Scientist: One residue stands out in this target site: a lone proline, on a surface otherwise built from helices rich in leucine, lysine and glutamine. The target is a DUF4296 domain-containing protein from Fodinibius, and the binder is a 63-residue minibinder. These are the starting sequences.

Target: MFKNIFLLLLLLSFVGCNDEEKPENLIPEEKYTPMLVEMQLLKSYSENSKVDTTTVDSLTSEVFKKYEVTQNQFHKSHTYYQQFPAEQKKRVEQAIEKLKMELVTKNDSTSTPSPDEKPAPTKQ
Binder, the first baseline: QPPPLNLGPNVKNPEDKKIAVEAQIELIKAMAEVYEKLGSKEAIELAKMLYKSLEKFVKEQLQ

Computed backbone of the complex, before any changes:
Amino acid sequence: MFKNIFLLLLLLSFVGCNDEEKPENLIPEEKYTPMLVEMQLLKSYSENSKVDTTTVDSLTSEVFKKYEVTQNQFHKSHTYYQQFPAEQKKRVEQAIEKLKMELVTKNDSTSTPSPDEKPAPTKQ
Amino acid sequence: QPPPLNLGPNVKNPEDKKIAVEAQIELIKAMAEVYEKLGSKEAIELAKMLYKSLEKFVKEQLQ
């Protein structure tokens, strides 16, 4: 009985053998999904602002530092995950729900006027 | 050197590509709506950039 469980665990060790272009350091879904959101924001910023490439590179580096992954790691992970569009759609849906939940949470935190938030007058 | 910010779908199967395109549209749209509702000057600027990226993405998929 326990022998069969150990054999099953050994078989799970072989599950990492994919015939697709799986990256060496695939970013786990839990980390990749919020990164996808931040990378989309950076893409939109770089495409639609007149900032120089040095500024975009600096912001991009901060995202990679925050998640403790490399640019190459993200690129390869994104390419891999996109080969499964139905699963990628589910990740996107999860990311959207998390964004909406964070908005509600932040509005609760910021809905109370801070007495020390802006010592300067709020009038024009 | 193109930036590694290419988030577009890389899928050849037409049904799978449609799923990926729709998911990308929903993500960009939801992000823009969230920043719009935050309402700060910076958030509204980001929302505008996200709506512009959405328009570009949709046009690219129709061509």

What does the binder do around that proline?

Colleague: The proline is P85 of the target, and the binder's V11, D16 and I19 sit against it. From there, binder helix 1 runs along target residues such as K89, V92, I96, L99 and L103, with its other contacts on V37, Q40 and L41. Binder helix 2 covers S44, Y45, E47 and N48, and the binder's leading loop reaches M39, K43, F74, H78 and Q82. Keep in mind that a structure prediction model produced both the structures and the binding outcomes we discuss; none of it is measured.

Scientist: Start with helix 1 of the binder. Is there any predicted binding benefit from L27->P with M31->Q?

Colleague: None. The pair is a severe predicted liability, and the baseline stays. In the baseline, L27 sits against target L36 and V92, and M31 against V37, Q40 and L41. The mutant has no reliably predicted placement, so its contacts can't be read. Proline tends to break helices, which probably contributes, but the two replacements aren't separated.

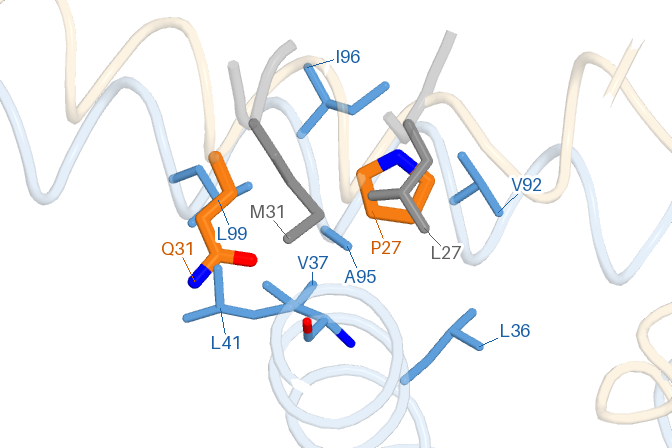
Close-up of L27->P and M31->Q laid onto the baseline's pose, with the old side chains gray, the new ones orange and target residues including L36, V37, L41 and V92 blue. The close-ups each come from a single predicted structure, whose polar contacts are dashed; a bond that most other predictions lack is treated as absent in the text.

Scientist: Now helix 2. Claim: the S53->T mutant is a better predicted binder than the baseline. Agree or disagree?

Colleague: Disagree; it's predicted to be about equal, so S53 stays. The serine hydrogen-bonds to target S44, E47 and N48. The threonine keeps S44 and N48 but loses E47. Both side chains are small and carry a hydroxyl, which may be why so little changes.

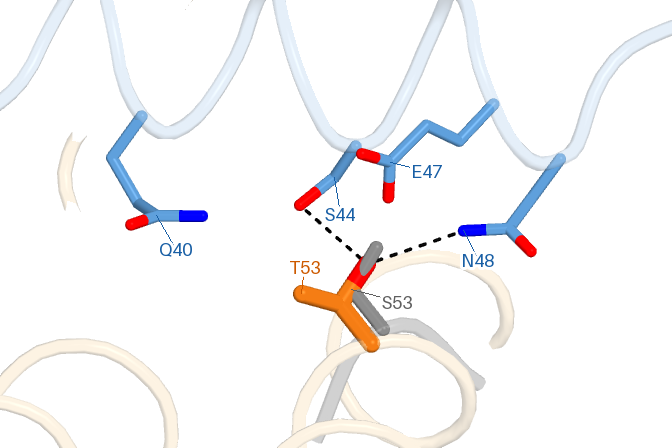
Close-up of S53->T with target residues Q40, S44, E47 and N48.

Scientist: How does pairing A23->D with L50->D alter the predicted interaction?

Colleague: It's greatly diminished, and the baseline is kept. A23 rests on target K89 and V92, while L50 lies against L41 and S44. With both aspartates in place, the binder's position is no longer predicted with confidence. Putting charge where L50 meets a leucine is a likely problem, though the pair can't tell us how much each aspartate costs.

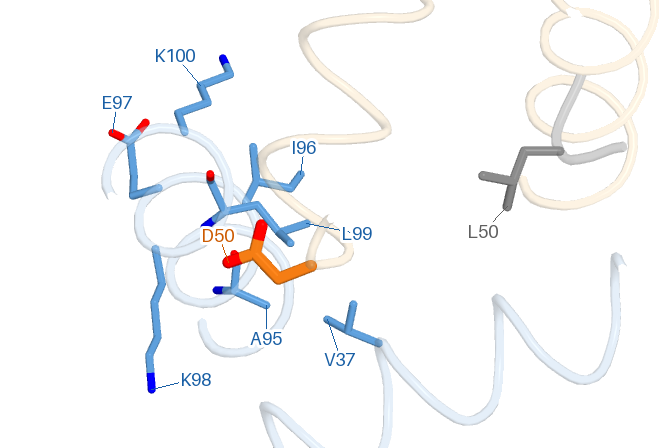
Close-up of L50->D laid onto the baseline's pose, with target residues including V37, I96, L99 and K100.

Scientist: True or false: compared with the baseline, L7->P plus A23->R changes predicted binding very little?

Colleague: False; predicted binding deteriorates sharply, so neither replacement is carried forward. L7 is a loop anchor, nestling among target M39, Q40, K43, F74 and H78, with backbone hydrogen bonds to H78 and Q82. P7 merely brushes Q82. R23 keeps K89 but loses V92, and it sets one positive charge beside another. The whole binder also shifts, losing V11's contact with P85, I19's with K89 and K37's with L103. Either replacement could be responsible.

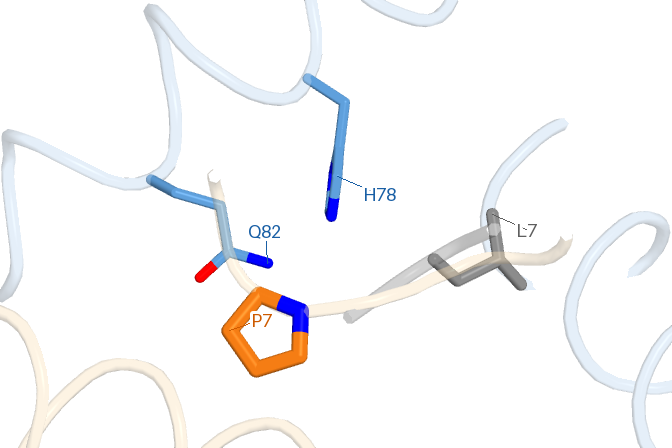
Close-up of L7->P, with the old binder laid onto the new pose and target residues H78 and Q82.

Scientist: Next, D16 at the start of helix 1 and K37 near its end. Any predicted benefit from D16->W with K37->R?

Colleague: None; it's a large predicted liability, and the baseline holds. The contacts don't explain it. W16 still sits on target P85, as D16 did, and R37 still sits on L103, as K37 did. The fault could lie with either replacement.

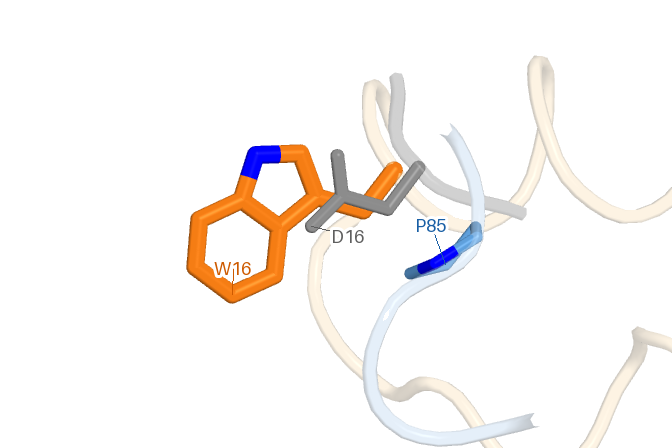
Close-up of D16->W beside target residue P85.

Scientist: Claim: the Y35->L mutant is a better predicted binder than the baseline. Agree?

Colleague: Disagree; the two are predicted to be about equal, and Y35 remains. Tyrosine and leucine alike only graze target L41 from helix 1, so there's little at stake. In the loop, a backbone hydrogen bond to Q82 passes from L7 to N10.

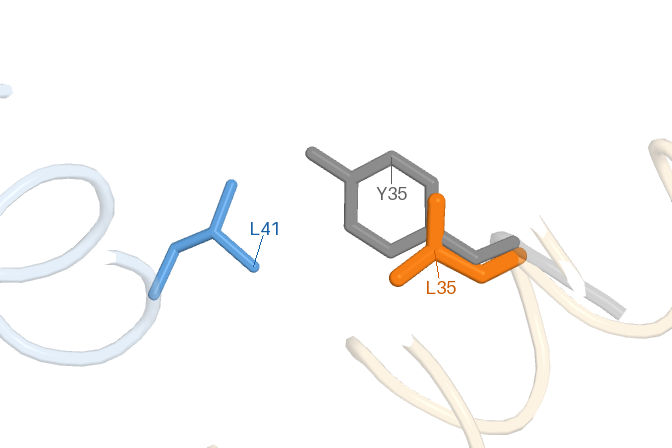
Close-up of Y35->L with target residue L41.

Scientist: And how do N10->T and M49->I together alter the predicted interaction?

Colleague: They leave it essentially unaltered, so the baseline doesn't move. N10, in the loop, hardly meets target Q82, whereas T10 hydrogen-bonds to it through both backbone and side chain. In helix 2, I49 trades M49's contact with S49 for one with S44, keeping Y45, N48 and the backbone hydrogen bond to N48. The extra bonds at Q82 bring no visible gain.

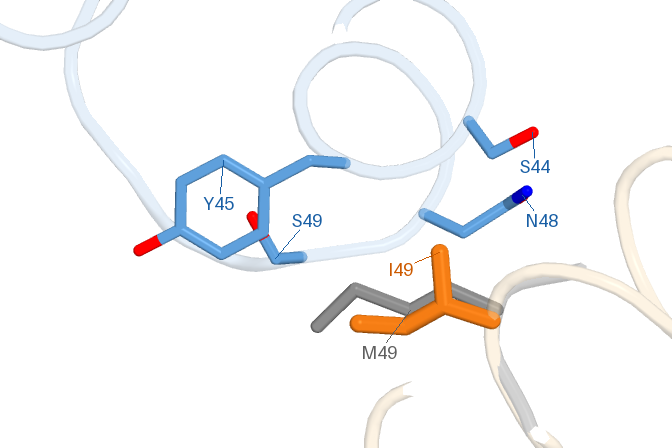
Close-up of M49->I with target residues S44, Y45, N48 and S49.

Scientist: True or false: N6->Y with L50->K changes predicted binding very little?

Colleague: False; binding is predicted to be far worse, and the baseline is retained. N6 scarcely meets target H78, but L50 covers L41 and S44. The mutant's placement is too uncertain to read new contacts. A charged lysine is probably a poor substitute for leucine against L41, yet the bulky Y6 may share the blame.

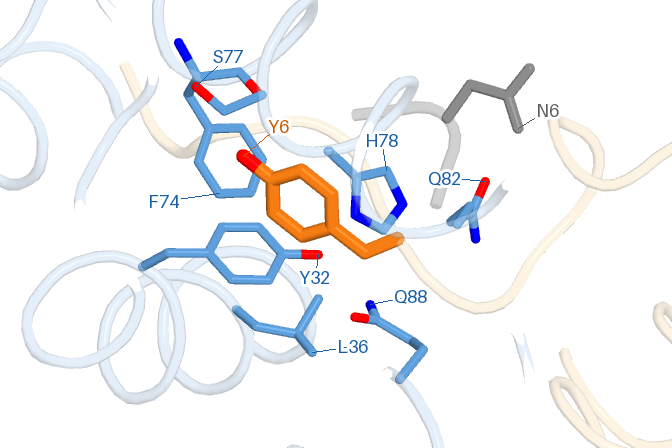
Close-up of N6->Y laid onto the baseline's pose, with target residues including L36, F74, H78 and Q82.

Scientist: Does L46->M, in helix 2, bring any predicted benefit?

Colleague: No benefit and no harm is predicted, so L46 stays. The leucine sits on target L41; the methionine does too, and adds S44. Both are nonpolar and similar in size, which fits the flat result. In the loop, N10 gains backbone hydrogen bonds to Q82 and Q83, while V11 moves from P85 to Q82.

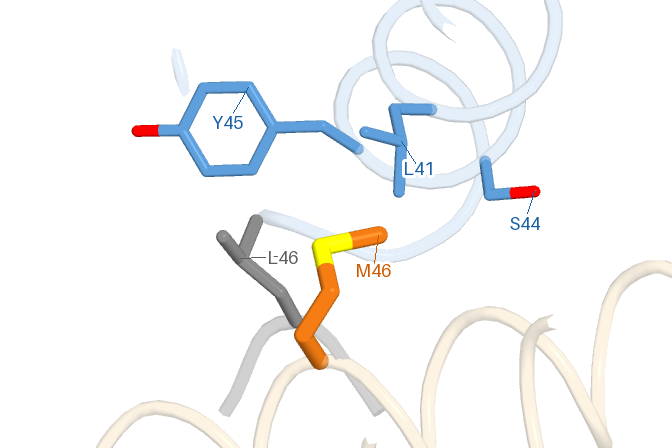
Close-up of L46->M with target residues L41, S44 and Y45.

Scientist: Claim: the I28->S mutant is a better predicted binder than the baseline. Agree or disagree?

Colleague: Disagree; it's predicted to bind far worse, and the baseline stands. I28 lies against target Q40 from helix 1. With serine there, no dependable placement is predicted. This is a single replacement, so the loss belongs to it. Serine is smaller and more polar, and probably can't replace the nonpolar bulk of isoleucine.

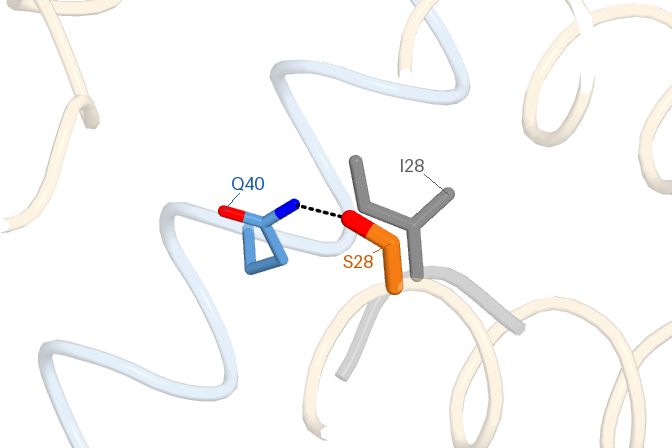
Close-up of I28->S with target residue Q40.

Scientist: Back to position 37, this time alone. How does K37->F alter the predicted interaction?

Colleague: It's enhanced, so F37 joins the baseline. Lysine and phenylalanine both sit on target L103. The site also has lysines at K100 and K106, so removing a positive charge here may help. Elsewhere, binder E22 and E26 gain salt bridges with K89, and L27 gains contact with Q40.

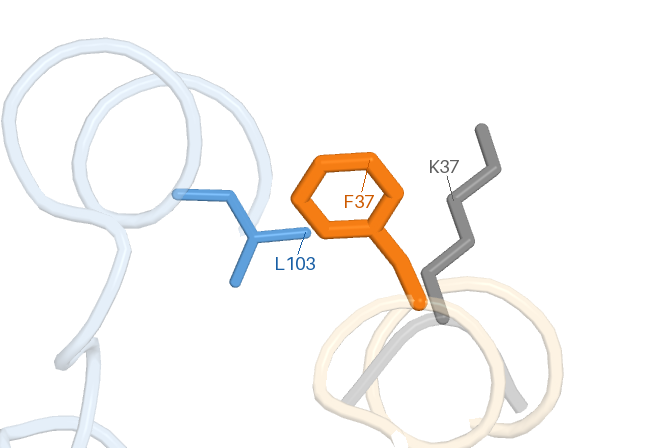
Close-up of K37->F with target residue L103.

Scientist: With F37 in the baseline, true or false: V11->T plus M31->I changes predicted binding very little?

Colleague: True, so neither replacement is adopted. V11 only touches target P85 lightly, and T11 has no steady contact. I31 keeps V37 and Q40 but gives up L41. L46 also loses L41, and K56 loses its hydrogen bonds to N48 and the backbone of E47. The contacts don't show why those losses cost so little.

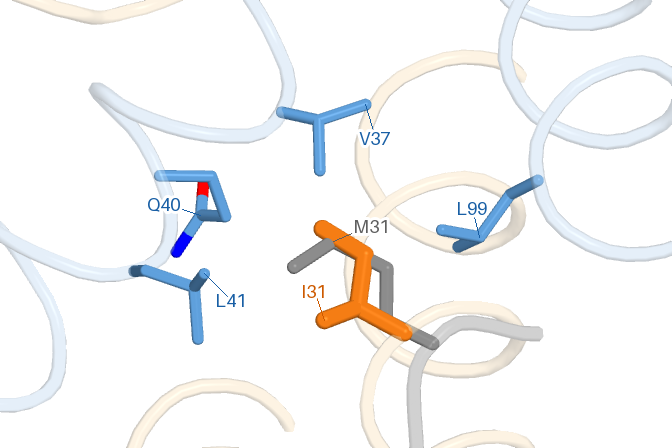
Close-up of M31->I with target residues V37, Q40, L41 and L99.

Scientist: Is there a predicted benefit from A20->L combined with F37->E?

Colleague: Yes, a predicted benefit, and L20 and E37 both enter the baseline. A20 barely reaches target P85, while L20 covers Q82, P85 and Q88. E37 still sits on L103. The loop gains too: P2 meets D57, L7 makes a backbone hydrogen bond to H78, and V11 reaches Q82. The salt bridges from E22 and E26 to K89 disappear, but so does E26's close approach to E93, a like charge. Leucine's larger nonpolar surface plausibly helps, though the pair doesn't isolate it.

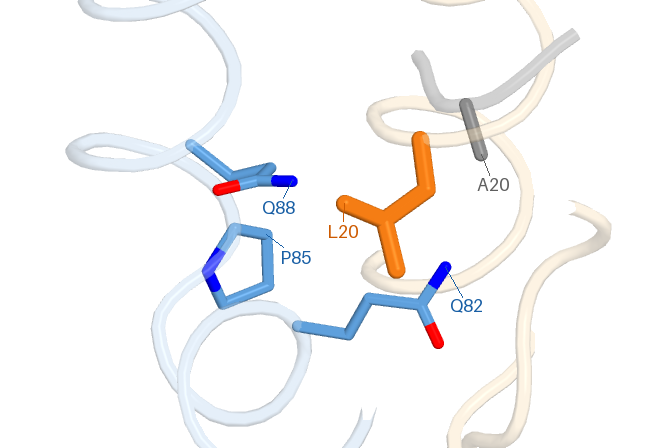
Close-up of A20->L with target residues Q82, P85 and Q88.

Scientist: Claim: P2->L with K52->Y makes a better predicted binder than this new baseline. Agree?

Colleague: Disagree; it's predicted to be about equal, so P2 and K52 stay. P2 sits on target D57, but L2 just skims Q71. In helix 2, K52 meets N48, while Y52 turns up against E47. L5 gains F74 and H78 and loses K43. These exchanges may simply offset one another.

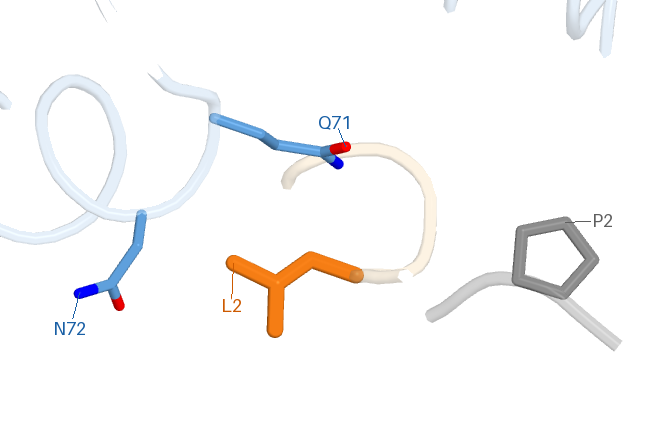
Close-up of P2->L, with the old binder laid onto the new pose and target residues Q71 and N72.

Scientist: A23 again, now as a single replacement. How does A23->S alter the predicted interaction?

Colleague: It's left about as it was, and A23 is kept. Serine holds on to target V92 but loses K89, and P2 loses D57. Serine is nearly as small as alanine and uncharged, which probably explains the tolerance.

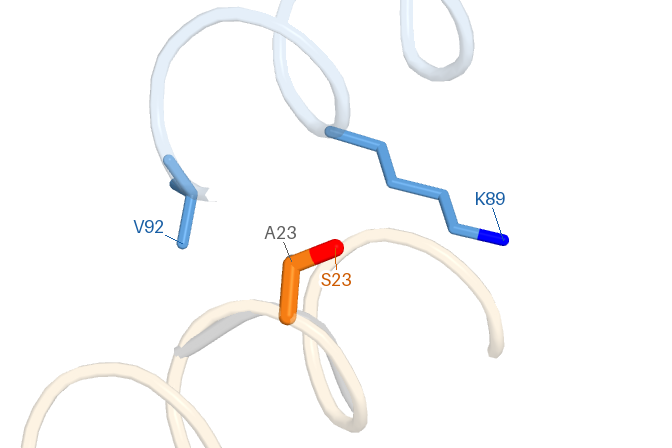
Close-up of A23->S with target residues K89 and V92.

Scientist: True or false: A30->N changes predicted binding very little?

Colleague: True, and the baseline keeps A30. Both residues sit on target I96, and N30 adds a hydrogen bond to K100. M31 also gains L99, while P2 loses D57. A polar side chain can evidently be accommodated in this model, but the added hydrogen bond doesn't lift the prediction.

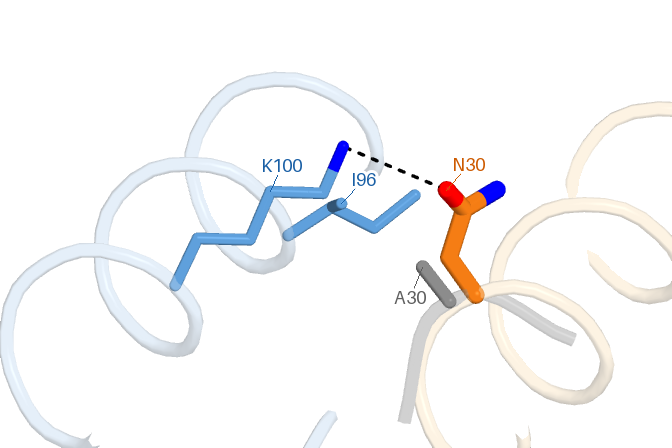
Close-up of A30->N with target residues I96 and K100.

Scientist: Any predicted benefit from L27->V with E37->Q?

Colleague: None; it's a predicted liability, so both are dropped. L27 lightly touches several target residues, among them L36, V92 and L99, whereas V27 settles on V92 and I96. Q37 hardly reaches L103, which E37 covers. E26 again lies near the like-charged E93. Losing E37's negative charge near the target's lysines may hurt, but the smaller V27 could matter as well.

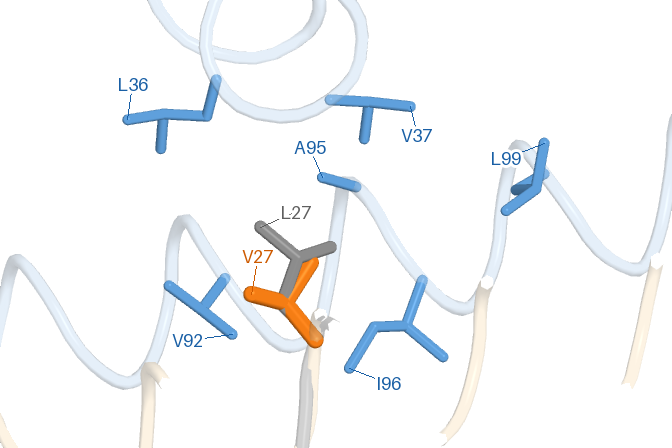
Close-up of L27->V with target residues including L36, V37, V92, I96 and L99.

Scientist: Claim: the G8->A plus M49->Q mutant is a better predicted binder than the baseline. Agree or disagree?

Colleague: Agree, it's predicted to bind better, and A8 and Q49 are carried forward. Yet the direct contacts hardly change. A8 keeps the backbone hydrogen bond to target Q82, and Q49 keeps S44, Y45 and N48, including the backbone bond to N48. A polar glutamine may suit those polar neighbors better than methionine. L38 also gains K106. Which replacement matters more is unresolved.

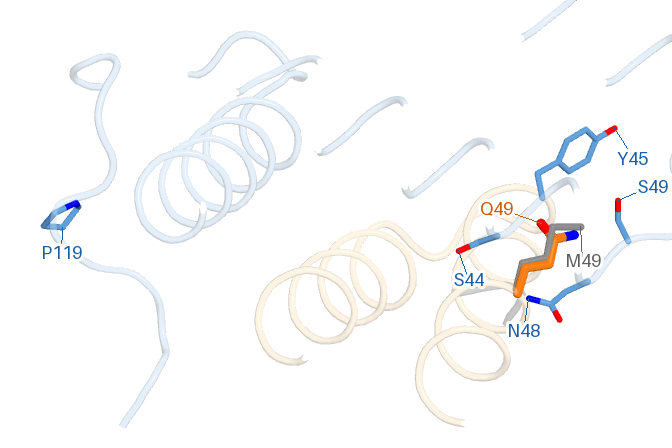
Close-up of M49->Q with target residues including S44, Y45, N48 and S49.

Scientist: How does L38->I alter the predicted interaction?

Colleague: It leaves it about the same, so L38 stays. Leucine sits on target L103 and K106; isoleucine keeps only L103. Both are nonpolar and equal in size, which fits the small effect.

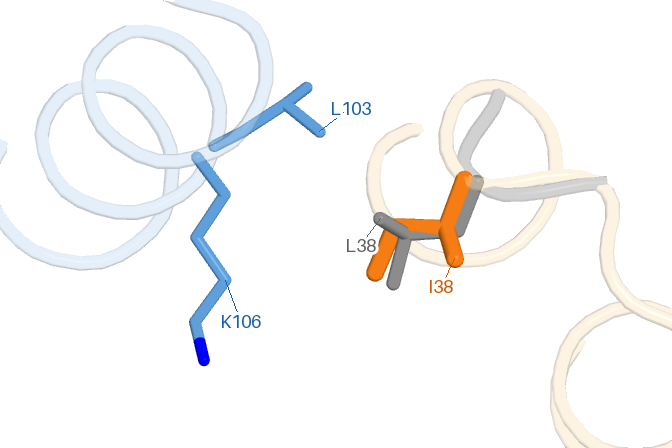
Close-up of L38->I with target residues L103 and K106.

Scientist: So which design comes out on top?

Colleague: The baseline carrying G8->A, A20->L, K37->E and M49->Q. It's predicted to bind far better than the starting design, with a confidently modelled interface.

Best design: QPPPLNLAPNVKNPEDKKILVEAQIELIKAMAEVYEELGSKEAIELAKQLYKSLEKFVKEQLQ

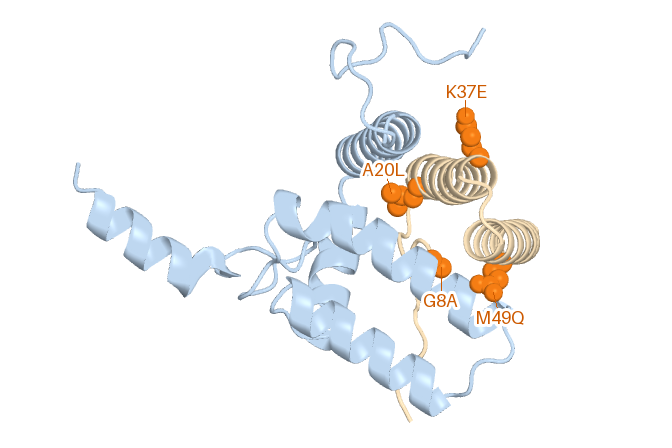
The whole complex, with the target pale blue, the binder pale orange and the side chains that differ from the start shown as orange spheres.

Scientist: What does this target want from a binder, then?

Colleague: The predictions favor a nonpolar stripe along helix 1. I28 against target Q40 is the clearest case, since serine alone ruins the prediction. L20 over Q82, P85 and Q88 looks useful, though it arrived together with E37. Near V92, position 23 should stay small and uncharged: serine is tolerated, while aspartate and arginine appear only in failing pairs. Position 31 accepts isoleucine as well as methionine, and position 38 accepts isoleucine as well as leucine.

At position 37, over L103, phenylalanine beats lysine on its own. Glutamate does well alongside L20, so avoiding positive charge there is a reasonable guess.

In helix 2, keep position 46 nonpolar against L41. Leucine at 50 is the safer choice, as both charged versions fail, though always with a partner. Next to it, S44, E47 and N48 suit small hydroxyl side chains at 53, and glutamine at 49 is promising but not isolated.

In the loop, L7 fills the space around M39, K43 and F74, and backbone hydrogen bonds tie the loop to H78 and Q82. Proline at 7 looks risky, as does proline within helix 1 at 27, but each was tried only with a second replacement. Finally, an added hydrogen bond isn't a gain in itself: T10 and N30 each gain one, and neither mutant is predicted to bind better.